The target is a PH domain-containing protein from Rhodobacterales.

Target sequence: MEKFNFIVDVMNNGPIERMESFVHEEFLFFKEYGMQDRGEWLSEIRELVEGDWQFKEPNLVAENEDVLVFNHIVLDDGQKFRVTAVNFSKDGQTWRLSTHRTLIKD

Starting nanobody binder, numbered sequentially along the chain: QVQLVQSGGGLVQAGGSLRLSCAASVRSFSIYELGWYRQAPGKQRELVADIDSYGNTNYADSGKGRFTISRDNAKNTVYLQMNRLKPEDTAVYYCHAQLLAGEAYRAWGQGTQVTVSS

All structures and effects described here come from a computational model and remain unverified predictions.

## Step 1: S53R

Consider S53R in the binder's CDR2, where the serine makes no steady contact with the target. Relative to the starting design, predicted affinity is raised. The arginine forms a hydrogen bond with target S43 and a salt bridge with target E44, and the pose shifts. A long, positive side chain likely suits this glutamate-rich helix, which serine is too short to engage. S53R is carried forward.

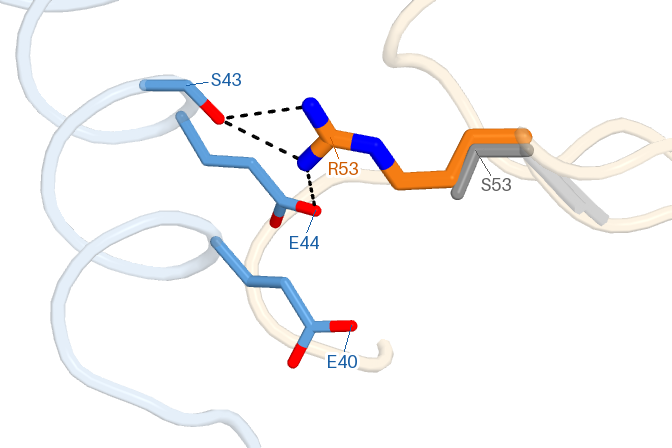
S53R beside target E40, S43 and E44, with the old side chain gray, the new one orange and target residues blue. In every panel, a dashed line is a polar contact in that particular model; a bond that most other predictions lack is treated as absent in the text.

## Step 2: E103D and R106E

In CDR3, binder E103 hydrogen-bonds to target T99, while binder R106 forms a salt bridge with target D76. With E103D and R106E, the binder is expected to bind far less tightly. The model finds no reliable pose, so there are no new contacts to interpret. Putting a negative charge beside target D76 is a plausible cause, but the two mutations cannot be separated here. Neither is kept.

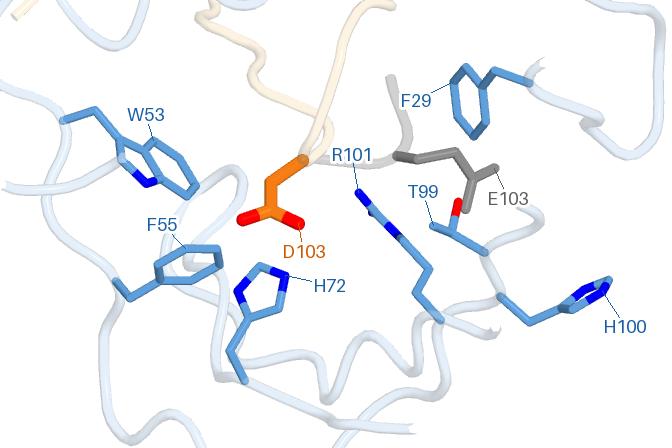
E103D, laid onto the earlier design's pose, near target F29, T99, H100 and R101.

## Step 3: R53S and E103D

R53S removes the arginine that engages target S43 and E44, and E103D shortens the side chain touching target T99. In the computational screen, the pair is predicted to weaken binding. Binder D103 forms salt bridges with target K31 and R101 and rests against V83, but the restored serine has no lasting contact. Undoing step 1 could account for the decline, so this says little against aspartate. The best design so far stands.

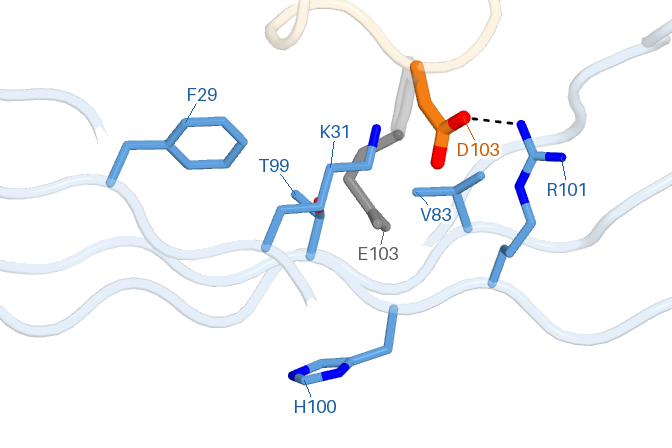
E103D among target K31, V83, T99 and R101.

## Step 4: V26M and L99W

Binder V26 in CDR1 only grazes target E47, whereas L99 in CDR3 lies against target E44, E47 and L48. Predicted binding after V26M and L99W is much weaker, and no dependable pose emerges. Tryptophan may be too bulky for the leucine's place on the helix, although the methionine could contribute. Both are dropped.

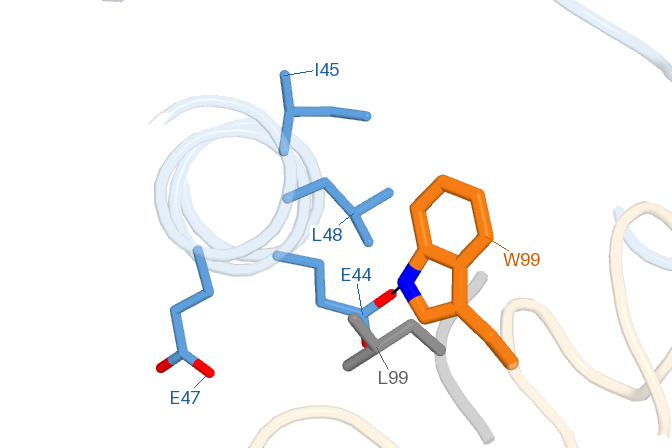
L99W near target E44, I45, E47 and L48.

## Step 5: G102A

Consider G102A in CDR3, where the glycine's backbone hydrogen-bonds to target R101. Relative to the best design so far, predicted affinity is essentially unchanged. The new methyl group touches target L48, but the bond to R101 disappears and several other contacts rearrange. These gains and losses may cancel, and the mutation is not adopted at this step.

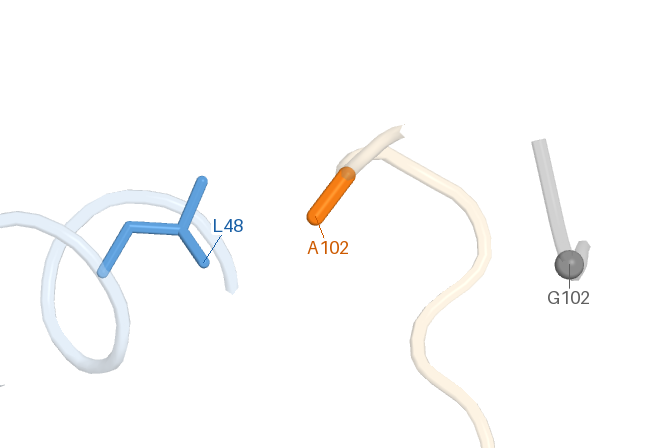
G102A beside target L48, with the old binder laid onto the new pose.

## Step 6: R27Y

Binder R27 in CDR1 forms a salt bridge with target E50 and a backbone hydrogen bond with target E47. With R27Y, the binder is expected to bind about as tightly. Tyrosine preserves the backbone bond and still leans on E50, suggesting that the salt bridge is dispensable when another large side chain covers the spot. The design keeps R27.

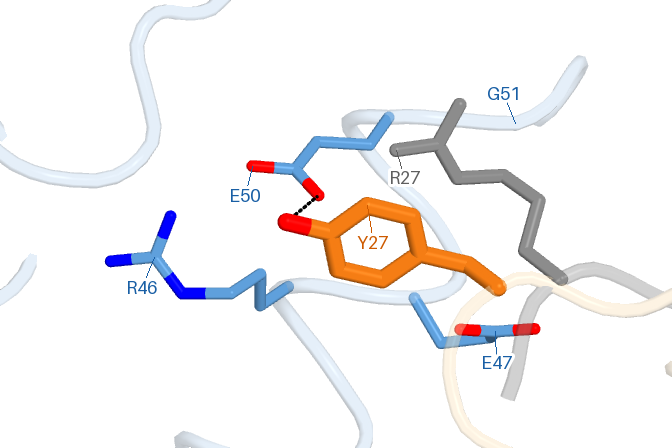
R27Y near target R46, E47, E50 and G51.

## Step 7: L99E

L99E puts a carboxylate in place of the binder leucine that contacts target E44, E47 and L48. The screen predicts that this weakens binding greatly, and it yields no trustworthy pose. Glutamate would bring a negative charge between two acidic target residues while giving up hydrophobic contact with L48, and both effects are likely costly. Leucine stays.

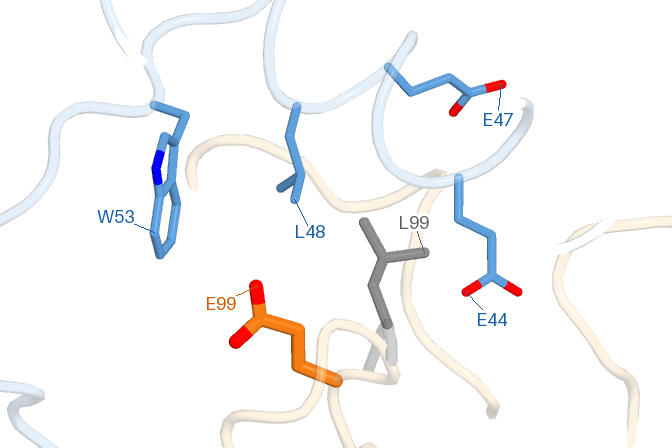
L99E near target E44, E47, L48 and W53.

## Step 8: L99F

L99F replaces the same leucine, against target E44, E47 and L48, with an aromatic ring. Computed binding after L99F is far weaker, again without a convincing pose. Phenylalanine is nonpolar, so hydrophobicity alone is evidently not enough. Together with the glutamate and tryptophan variants, this suggests a site that needs leucine's size and branched shape as well as its lack of charge. L99F is discarded.

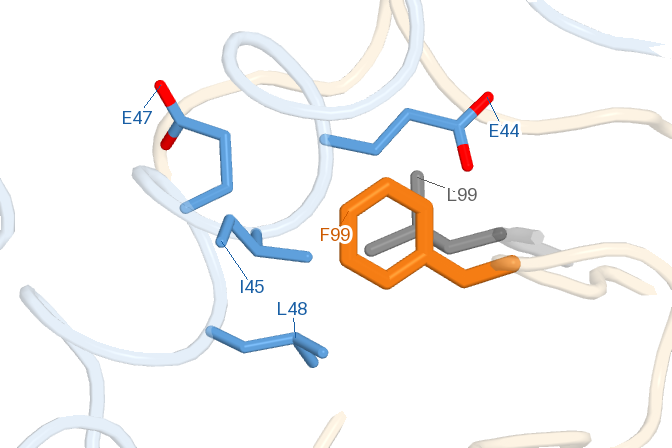
L99F near target E44, I45, E47 and L48.

## Step 9: L100Y and E103D

Consider L100Y and E103D in CDR3. The leucine contacts target F29, W41, E44 and I45, and the glutamate hydrogen-bonds to target T99. Relative to the best design so far, modelled affinity is raised.

Binder Y100 lies across target F29, K31, G34, M35 and Q36, hydrogen-bonding to the backbone of K31, G34 and M35, while its own backbone bonds to K31 and E44. Binder D103 forms a salt bridge with target R101 and touches V74 and V83. Tyrosine offers both a broad ring and a hydroxyl, which plausibly suits strands with accessible backbone groups. Neither mutation is tested alone, so the gain belongs to the pair, and both are carried forward.

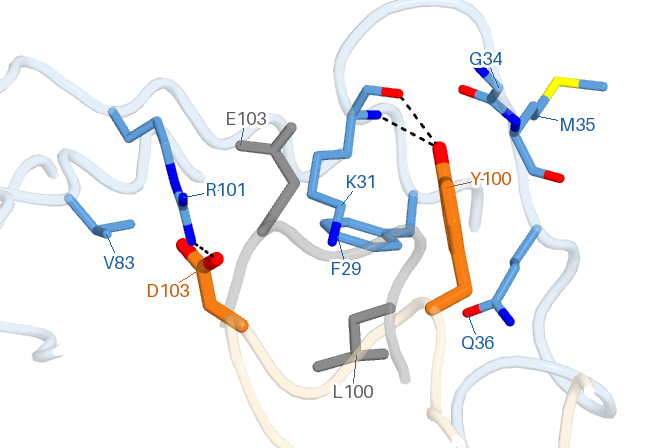
L100Y and E103D with target F29, K31, G34, M35, Q36, V83 and R101.

## Step 10: G102A and A104G

Binder G102 now only brushes target E44 and L48, and binder A104 rests on target D76. With G102A and A104G, the binder is expected to bind more tightly. A102 meets target L48, G104 makes only faint contact with target V74, L75 and D76, and the binder's framework residue W108 gains a hydrogen bond to target D77.

G102A alone made little difference in step 5, though in an earlier design. Moving the glycine may let the loop settle better, but the contacts do not show which mutation matters. Both are kept.

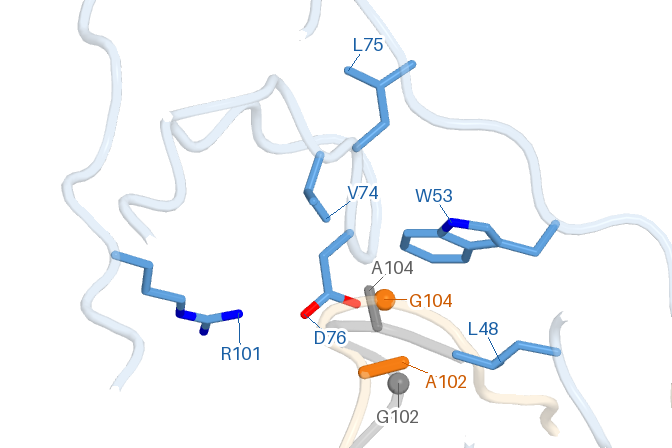
G102A and A104G near target L48, V74, L75 and D76.

## Step 11: Y54F and Y100S

Y54F removes the CDR2 hydroxyl that hydrogen-bonds to target E40, and Y100S removes the ring spanning the target strands from F29 to Q36. In the screen, these mutations are predicted to weaken binding. Binder F54 still touches E40 without the hydrogen bond, while S100 retains only a backbone bond to target E44. The larger loss of contact is at position 100, though either change could matter. Both tyrosines stay.

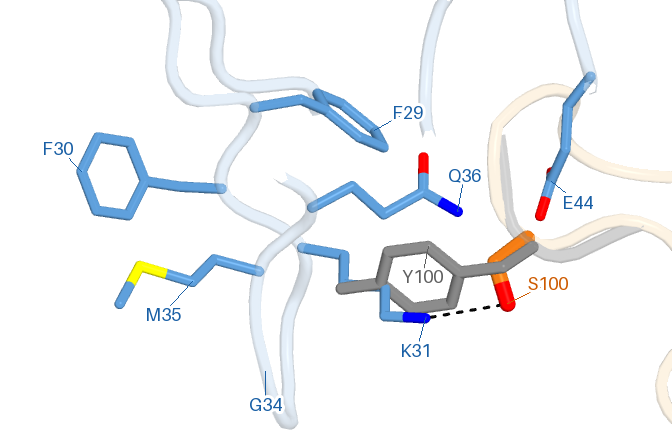
Y100S near target F29, K31, G34, M35, Q36 and E44.

## Step 12: G104T and Y105F

In CDR3, G104 skims target V74, L75 and D76, and Y105 sits against target L48. Predicted binding after G104T and Y105F is weaker. Phenylalanine keeps the L48 contact and threonine reaches target V74, but binder D103 loses V74 and binder W108 loses its bond to target D77. A branched residue at 104 may disturb the loop, although the missing hydroxyl at 105 cannot be ruled out. Neither is retained.

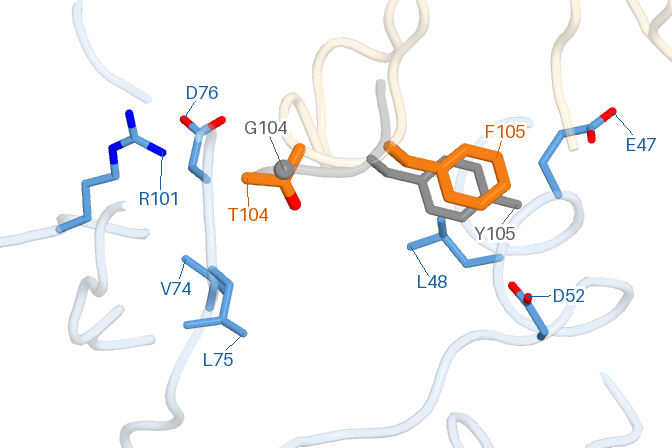
G104T and Y105F near target L48, V74, L75 and D76.

## Step 13: Y100S and G104A

Consider Y100S with G104A, replacing the tyrosine on the target's strands and the glycine close to target D76. Relative to the best design so far, computed affinity is lowered. Serine again keeps only the backbone bond to target E44. Alanine regains contact with D76, while binder W108 loses its bond to target D77. The tyrosine's lost contacts are a likely cause, but this variant also reverses part of step 10. It is set aside.

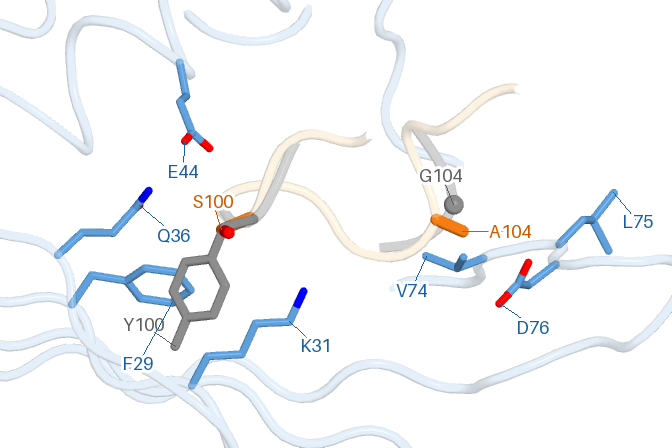
Y100S and G104A near target F29, K31, Q36, E44 and D76.

## Step 14: I31R and Y54H

Binder I31 in CDR1 nestles against target S43, E44 and E47, and binder Y54 hydrogen-bonds to target E40. With I31R and Y54H, the binder is expected to bind much less tightly. The new arginine reaches target E40, S43 and E44, hydrogen-bonding to S43, but the histidine has no stable contact. Binder R53 loses its bonds to S43 and E44, and binder L99 loses target L48.

The two arginines may compete for one patch, so extra positive charge need not help even on an acidic helix. The lost tyrosine may also contribute. Both mutations are dropped.

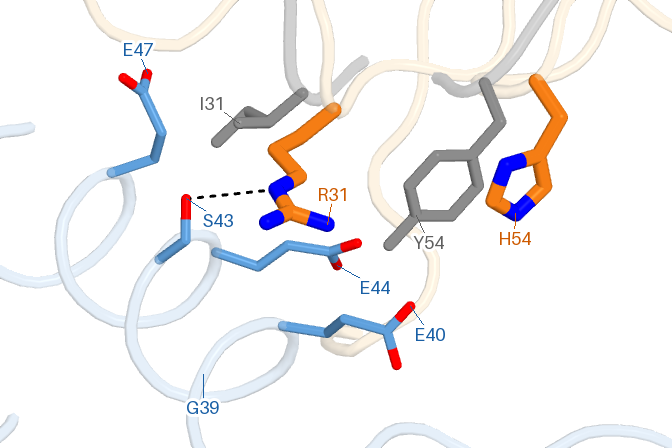
I31R and Y54H along target E40, S43, E44 and E47.

## Step 15: D103W

D103W replaces the binder aspartate that forms salt bridges with target K31 and R101 and touches V74 and V83. The screen predicts that binding is roughly unchanged. Tryptophan spreads over target K31, E32, V83, T99 and R101 and hydrogen-bonds to T99. Broader packing apparently compensates for the lost charge pairs, so this site seems to accept quite different chemistries. D103 remains.

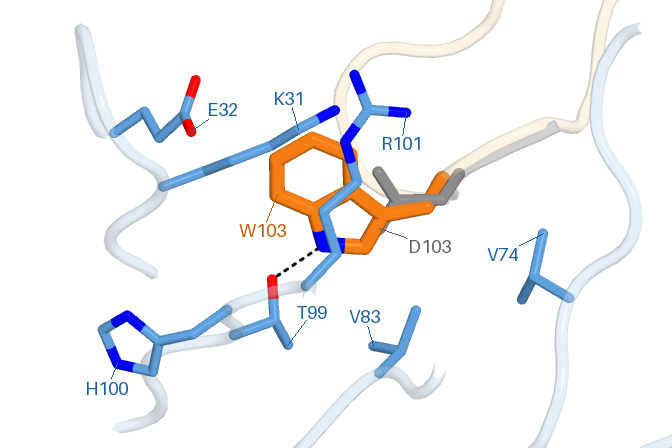
D103W among target K31, E32, V83, T99 and R101.

## Step 16: Y100N and G104A

Binder Y100 covers target F29, K31 and G34 through Q36, while binder G104 lightly touches target V74 through D76. Modelled binding after Y100N and G104A is weaker. Like serine, asparagine keeps only the backbone bond to target E44. Alanine just reaches target V74, and the bond from binder W108 to target D77 is lost again. Small polar residues seem unable to replace the ring, although G104A may share the cost. Neither mutation is kept.

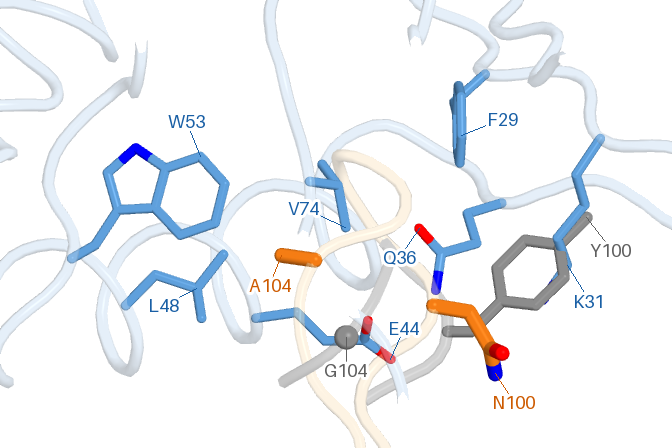
Y100N and G104A near target F29, K31, Q36, E44 and V74.

## Step 17: R106E

Consider R106E alone. Binder R106 forms salt bridges with target D76 and D77, though it also lies near the positive target R101. Relative to the best design so far, predicted affinity is lowered. The glutamate sits near the like charge of D76, both salt bridges vanish, and binder W108 loses its bond to D77. Attraction has probably become repulsion, which may also explain part of step 2. Arginine stays.

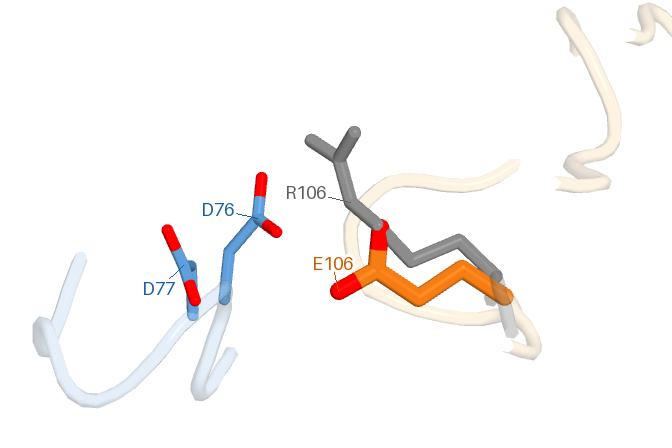
R106E beside target D76 and D77.

## What the target wants from a binder

The best design overall comes from step 10 and carries S53R, L100Y, G102A, E103D and A104G. Its predicted binding is far stronger than that of the starting nanobody, and the model is confident about its interface.

Final sequence: QVQLVQSGGGLVQAGGSLRLSCAASVRSFSIYELGWYRQAPGKQRELVADIDRYGNTNYADSGKGRFTISRDNAKNTVYLQMNRLKPEDTAVYYCHAQLYAADGYRAWGQGTQVTVSS

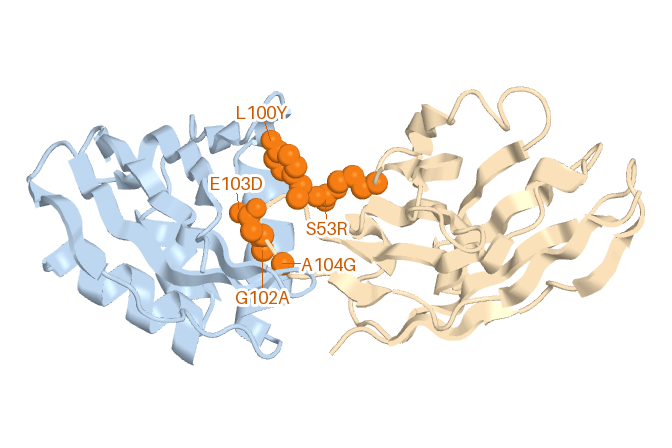
The final complex, with the target pale blue, the binder pale orange and side chains that differ from the start as orange spheres.

Along the target's acidic helix, the predictions favor arginine at binder position 53, reaching target S43 and E44, and leucine at 99, fitted against target E44, E47 and L48. Binder I31 and Y54 are best left in place, although they are only tested in combinations. Binder S28 and Y32 hydrogen-bond to target E47 but are never varied.

On the target's strands, the predictions favor tyrosine at binder position 100, combining broad packing with hydrogen bonds to the target backbone. They also favor alanine at 102, against target L48, paired with glycine at 104, and a positive residue at 106 facing target D76 and D77. Two binder positions are more forgiving: 27 accepts arginine or tyrosine, and 103 accepts aspartate or tryptophan.

The clearest things to avoid, by these predictions, are an acidic or aromatic residue at binder position 99 and a negative charge at 106. Paired mutations also argue, less directly, against small polar residues at 100, a side chain at 104, and a second arginine at 31 beside binder R53.